Biochemist: The target is a bacterial GntR family transcriptional regulator.

Target sequence: MKIILKNNSDFPIYEQIKQQVKQNILKGHVVPGEHLPSMRELAKDLQVSLITTKRAYEDLEKDGFVTTIRGKGTFVKEQDSSILKEKQFFTIENLVKELVNEAQAIEMSLEELQDILTFIYEEESS

Starting minibinder: SPPMSPEELEELIAITEEAMEILFERIDNAEGGSPAKRRYYRLVYILEILLTELMQALEELEEEE

Predicted complex (target, then binder):
Amino acid sequence: MKIILKNNSDFPIYEQIKQQVKQNILKGHVVPGEHLPSMRELAKDLQVSLITTKRAYEDLEKDGFVTTIRGKGTFVKEQDSSILKEKQFFTIENLVKELVNEAQAIEMSLEELQDILTFIYEEESS
Amino acid sequence: SPPMSPEELEELIAITEEAMEILFERIDNAEGGSPAKRRYYRLVYILEILLTELMQALEELEEEE
């Protein structure tokens, strides 16, 4: 699992860590039951304080992405229905980003893109 | 100004950590996307950088022994 911190970000370092761990889980780069680096190992590797990595992992646990087992460490949690829905939204968002990039490459207007989406969505729903 | 002692660095680290915990509570209670939450985020980022610098300074003094 690779974490890259941005300097002068609009987001604190703990939020950056949280979001990148969350993305690795949602993309399937780490799987349920997988052991994550300890808060101390991560703090050392990223050269940040323990309070920063502790906050990131606490937020991930509160949001249902990880679980900490005393004496054993932090693990990717089995995904419940809310996490699976969020994973689906993330997948859809990435596909839309790719679609927008391809559309812009041929100078397709937003209105043309919306018309295509409407047509396909209605046809597939029938 | 004179260099800080290890004791002064430890005290400043503790104050910085306490300030971060207060800001965490404010972030938890703030509405998403609000100007206040963005301001708290910026303050936490600044304190994260300061804390790293303070911990490095303390470690350098301890290595002189």

Structural biologist: All the structures and binding effects here come from computation rather than measurement.

Biochemist: What does p.Phe24Val do in the binder's first helix?

Structural biologist: It is predicted to be strongly deleterious. The parent's Phe24 lies against the target's Tyr14, Ile51 and Arg55, whereas the valine design has no reliable docking position. Valine is probably too short to span that surface. We keep the parent.

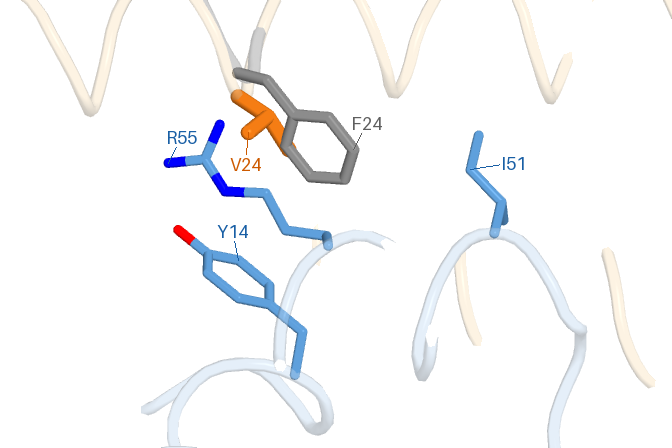
The p.Phe24Val variant laid onto the parent's pose near target Tyr14, Ile51 and Arg55, with the old side chain gray, the new one orange and target residues blue. Only one of the repeated predictions is pictured each time, with dashes for its possible hydrogen bonds; the text follows the consensus of the predictions, so the two can differ.

Biochemist: And p.Met20Leu with p.Met55Asn, one in each helix?

Structural biologist: The pair is predicted to be neutral. Leucine takes over methionine's hydrophobic contact with target Ile51, while Asn55 only grazes target Ser49, where Met55 rests. Neither methionine seems essential, but the parent stays.

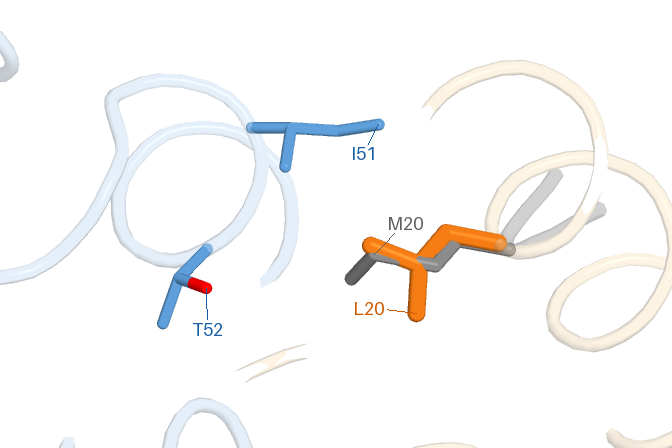
The p.Met20Leu site with target Ile51 and Thr52.

Biochemist: What about p.Glu31Arg in the loop and p.Tyr45Leu in the second helix?

Structural biologist: Computed binding goes up, and this becomes the parent. Binder residue 31 has no lasting target contact in either form. Leu45 gives up tyrosine's contact with target Asn8, including a backbone hydrogen bond, but stays against Pro12 and Ile13. The binder's Ile49 also gains a contact with target Asn7. Leucine may fit more snugly, though the charge reversal could matter too, so neither mutation gets sole credit.

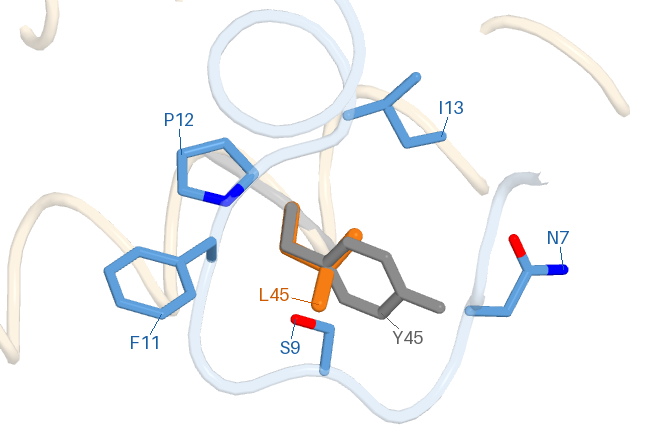
The p.Tyr45Leu site near target Asn7, Pro12 and Ile13, with the old binder laid onto the new pose.

Biochemist: How does p.Pro35Ala with p.Leu45Ile fare?

Structural biologist: It is expected to be a weaker binder. Position 35, in the second helix, makes no consistent target contact either way. Ile45 meets target Asp10, Phe11 and Pro12, leaving Ile13. Binder Glu48 loses its hydrogen bond to target Thr52, and binder Ile49 leaves target Asn7. Isoleucine's branching near the backbone may shift the fit, although the alanine could contribute.

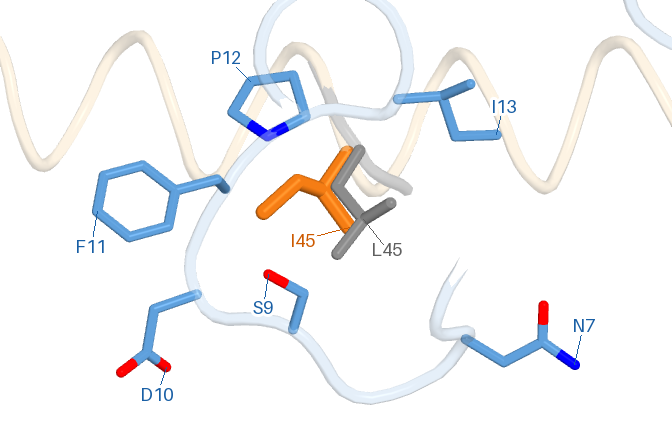
The p.Leu45Ile site with target Asp10, Phe11, Pro12 and Ile13.

Biochemist: Next, p.Phe24Ser with p.Leu45Phe?

Structural biologist: The modelled interaction gets much weaker, leaving no trustworthy pose in which to read contacts. Small, polar serine is unlikely to replace a ring against target Tyr14 and Ile51, which fits the valine result. The part played by the binder's Phe45 can't be separated out.

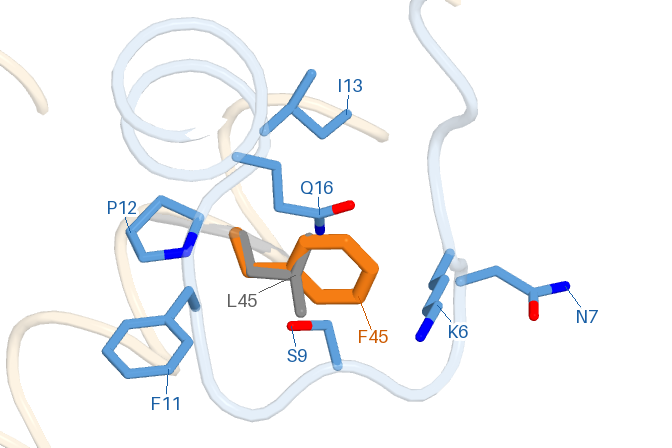
The p.Leu45Phe site with target Asn7, Pro12 and Ile13.

Biochemist: What happens with p.Tyr41Asn, in the second helix?

Structural biologist: It is predicted to bind more weakly. Tyr41 covers the target's loop residues Phe11 and Pro12. Asparagine keeps Pro12 and adds a hydrogen bond to target Tyr14, but loses Phe11. Apparently the new bond doesn't repay the lost aromatic packing.

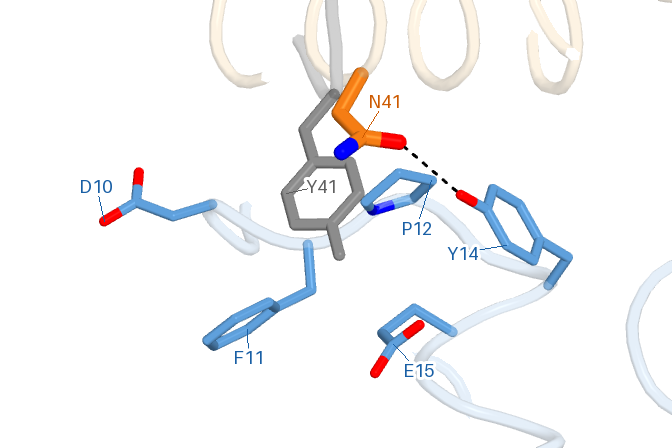
The p.Tyr41Asn site with target Phe11, Pro12 and Tyr14.

Biochemist: And p.Phe24Tyr?

Structural biologist: Computed binding goes down. The ring still touches target Tyr14, Ile51 and Arg55, but binder Glu48 loses its hydrogen bond to target Thr52. The added hydroxyl may nudge the binder out of its preferred position.

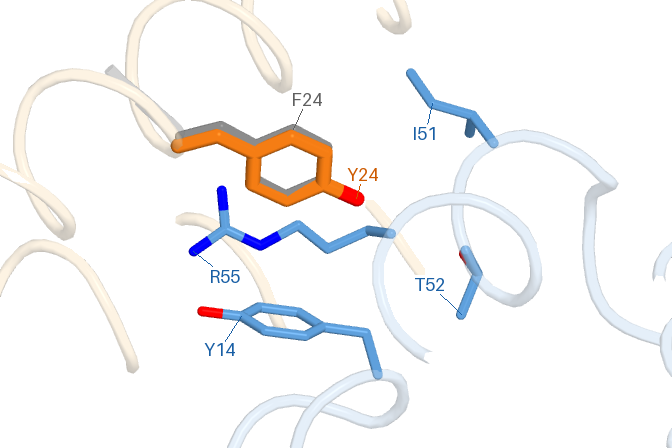
The p.Phe24Tyr site with target Tyr14, Ile51, Thr52 and Arg55.

Biochemist: What comes of p.Leu45Asn with p.Glu48Phe?

Structural biologist: Together they are predicted to be highly deleterious, and the binder's placement becomes uncertain. In the parent, both residues lie against target Pro12 and Ile13. Glu48, in the second helix, also hydrogen bonds to target Thr52 and the backbone of Ile13 and Tyr14. Phenylalanine can't make those bonds, and asparagine removes hydrophobic surface, so either could be responsible.

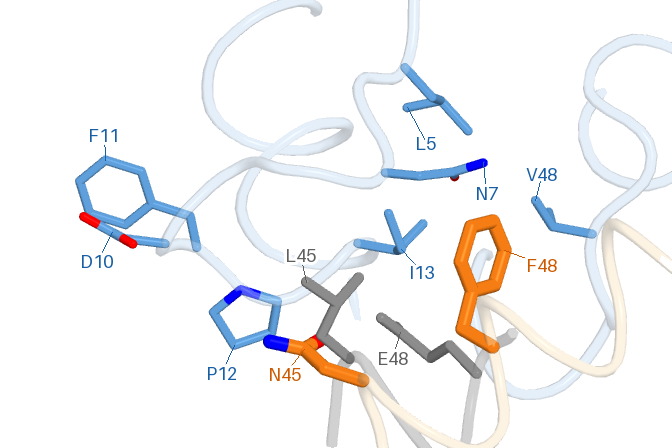
The p.Glu48Phe and p.Leu45Asn sites with target Phe11, Pro12 and Ile13.

Biochemist: How about the neighbours p.Val44Leu and p.Leu45Phe?

Structural biologist: This design is expected to be a much weaker binder. Leu44 keeps valine's contacts with target Pro12 and Tyr14, and Phe45 adds target Asn7 to Pro12 and Ile13. However, binder Glu48 loses its bond to target Thr52, and binder Ile49 loses target Asn7. Two larger side chains together may crowd the target's loop.

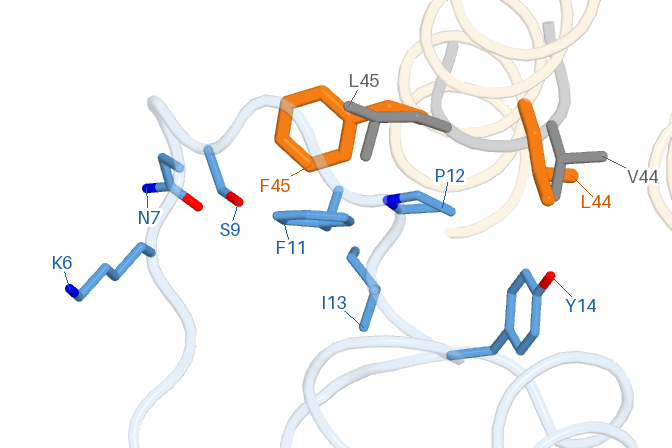
The p.Leu45Phe and p.Val44Leu sites with target Asn7, Pro12, Ile13 and Tyr14.

Biochemist: What does p.Phe24Leu give?

Structural biologist: The modelled interaction gets weaker. Leucine reaches target Tyr14 and Arg55 but misses Ile51, even as the binder's own Thr52 gains a hydrogen bond to the backbone of target Gln47. Leucine seems to fill the site better than valine, yet less fully than phenylalanine.

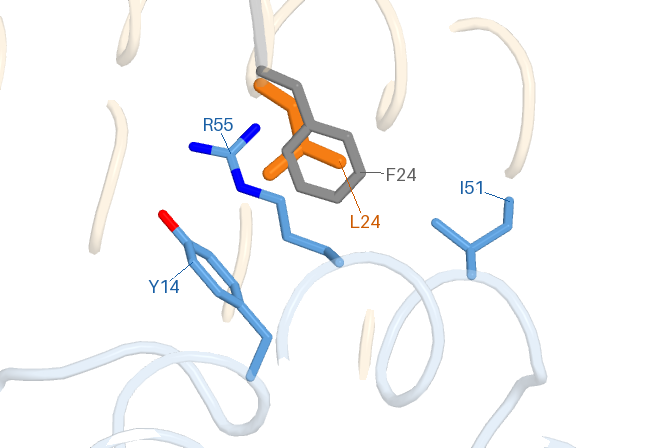
The p.Phe24Leu site with target Tyr14, Ile51 and Arg55.

Biochemist: And p.Pro35Gly together with p.Glu48Lys?

Structural biologist: Computed binding drops sharply, and no dependable complex emerges. Lysine's positive amine can't accept hydrogen bonds from the target's backbone as glutamate's carboxylate can. That is a plausible cause, though glycine might also loosen the binder's second helix.

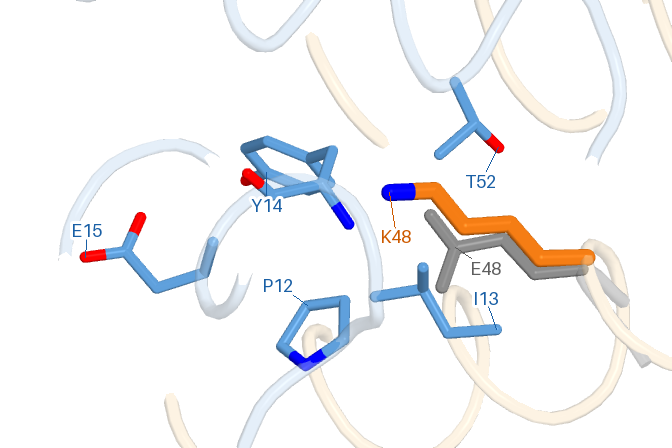
The p.Glu48Lys variant laid onto the parent's pose near target Ile13, Tyr14 and Thr52.

Biochemist: What about p.Glu48Trp alone?

Structural biologist: It is predicted to bind far more weakly, without a well-defined pose. This isolates position 48. A bulky indole presumably can't replace the carboxylate's bonds to target Ile13, Tyr14 and Thr52.

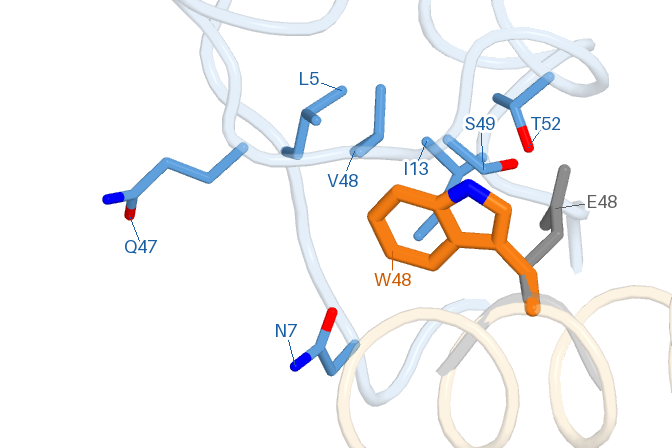
The p.Glu48Trp variant laid onto the parent's pose near target Ile13, Val48 and Thr52.

Biochemist: What is the effect of p.Thr52Ile in the binder's second helix?

Structural biologist: It is predicted to be beneficial. The binder's threonine only brushes the target's loop at Gln47, Val48 and Ser49, whereas isoleucine settles against Val48. A larger, nonpolar side chain probably suits that valine better. This is the new parent.

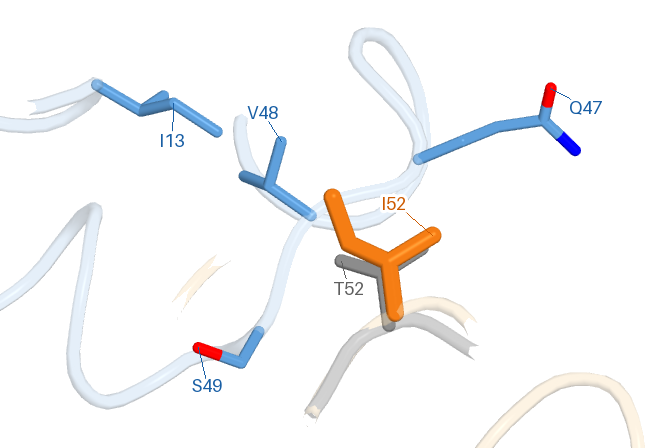
The p.Thr52Ile site with target Gln47, Val48 and Ser49.

Biochemist: And p.Ile49Ser, in the same helix?

Structural biologist: Computed binding falls. Ile49 touches target Asn7, while serine holds no stable contact, and binder Leu45 also loses target Ile13. The isoleucine may help seat this stretch of helix.

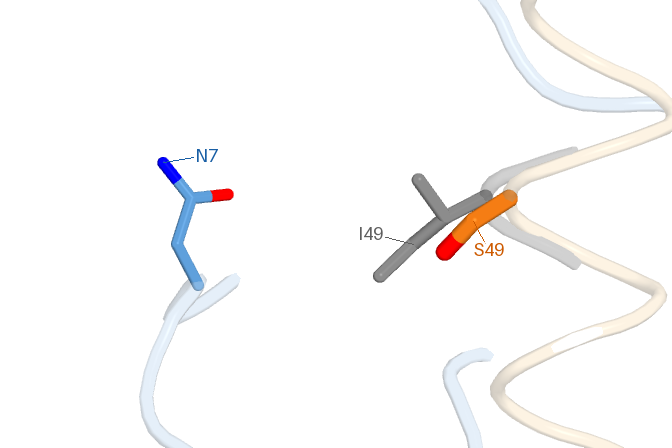
The p.Ile49Ser site with target Asn7.

Biochemist: How does p.Leu43Gln with p.Leu45Tyr compare?

Structural biologist: Predicted binding is essentially unchanged, so the parent stays. Binder residue 43 has no persistent target contact before or after. Tyr45 meets target Pro12 and Ile13 as leucine does, although binder Ile49 loses target Asn7. Position 45 can apparently accommodate a ring, which cautions against crediting the earlier gain to leucine alone.

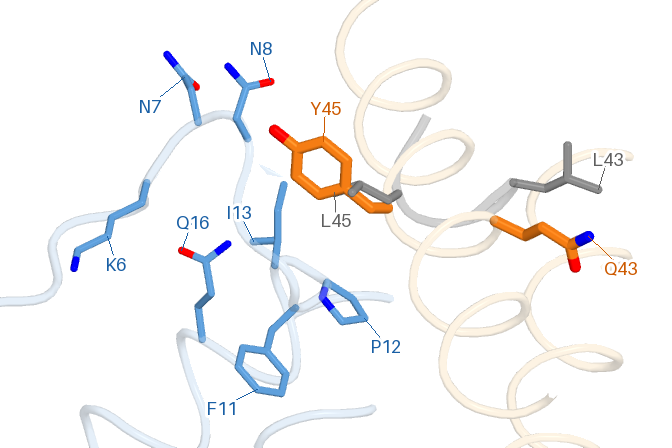
The p.Leu45Tyr and p.Leu43Gln sites with target Asn7, Pro12 and Ile13.

Biochemist: What does p.Glu48Leu do?

Structural biologist: The modelled interaction becomes far weaker, with no convincing binding position. Leucine is close to glutamate in size but can't hydrogen bond to target Ile13, Tyr14 or Thr52. Lost bonds therefore explain the position 48 results better than bulk alone.

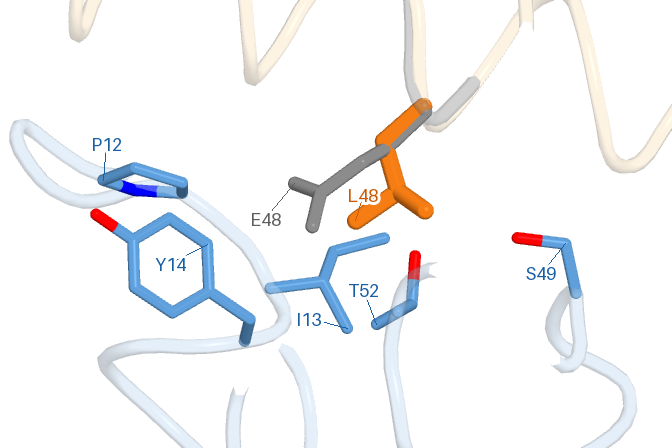
The p.Glu48Leu variant laid onto the parent's pose near target Ile13, Tyr14 and Thr52.

Biochemist: And p.Phe24Tyr with p.Ile49Trp?

Structural biologist: The combination is expected to be a weaker binder. Tyr24 keeps the ring's contacts, and binder Glu48 again loses its bond to target Thr52. Trp49 trades target Asn7 for Ile13, which binder Leu45 no longer touches. Tyrosine alone is unfavorable in the earlier parent, so tryptophan's own effect is unclear.

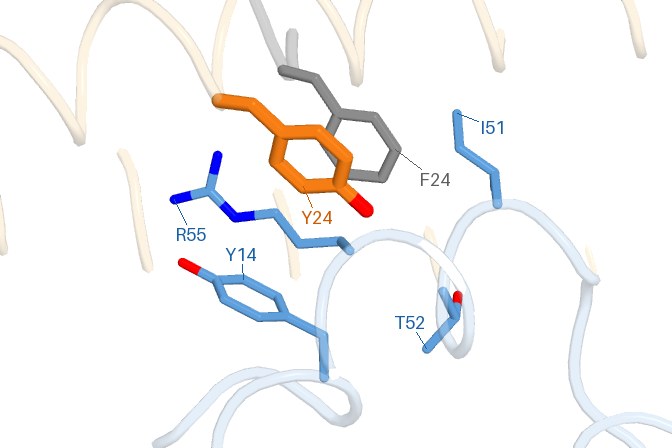
The p.Phe24Tyr site with target Tyr14, Ile51, Thr52 and Arg55.

Biochemist: What about p.Glu17Pro with p.Phe24Ile?

Structural biologist: They are predicted to be severely deleterious, and the complex can't be placed with confidence. Both parent residues touch target Ile51. Proline may distort the first helix, and isoleucine, branched like valine, may fill phenylalanine's space poorly.

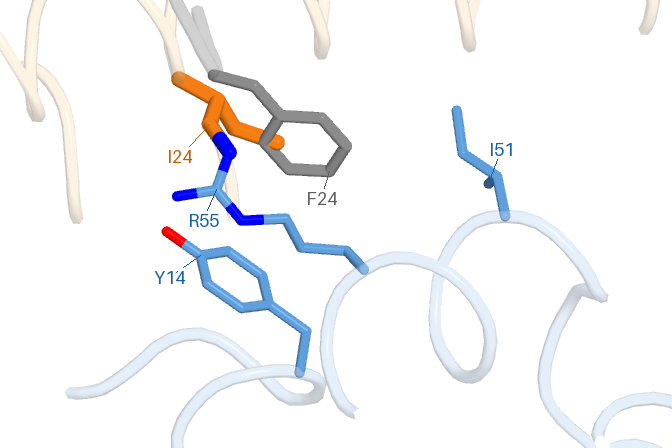
The p.Phe24Ile site with target Tyr14, Ile51 and Arg55.

Biochemist: Which design comes out best overall?

Structural biologist: The one carrying p.Glu31Arg, p.Tyr45Leu and p.Thr52Ile. It is predicted to bind much more tightly than the starting design, with a confidently modelled interface.

Final sequence: SPPMSPEELEELIAITEEAMEILFERIDNARGGSPAKRRYYRLVLILEILLIELMQALEELEEEE

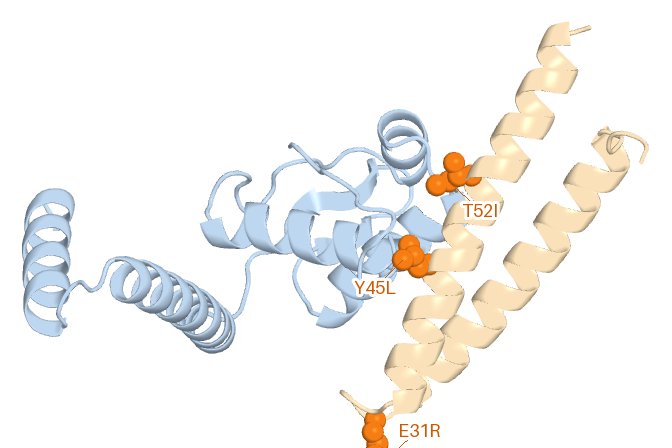
The final complex, with the target pale blue, the binder pale orange and side chains that differ from the start as orange spheres.

Biochemist: So what does this target want from a binder?

Structural biologist: The predictions favor two anchors: Phe24 against target Tyr14, Ile51 and Arg55, and Glu48 hydrogen bonded to target Thr52 and the backbone of Ile13 and Tyr14. Every design replacing either loses computed binding.

Around them, they favor side chains with nonpolar surface: Tyr41 over target Phe11 and Pro12, Val44 against Pro12 and Tyr14, leucine or tyrosine at 45 against Pro12 and Ile13, Ile49 beside Asn7, and Ile52 on Val48. Binder positions 20 and 55 look more tolerant. Binder Asp28 forms a salt bridge with target Arg55, Glu17 and Glu21 touch target Ile51, and binder Leu51 meets target Ser49, but no design isolates their worth.

The predictions argue against smaller side chains or an added hydroxyl at binder position 24, hydrophobic or positive ones at 48, small polar ones at 41 or 49, and enlarging 44 and 45 together.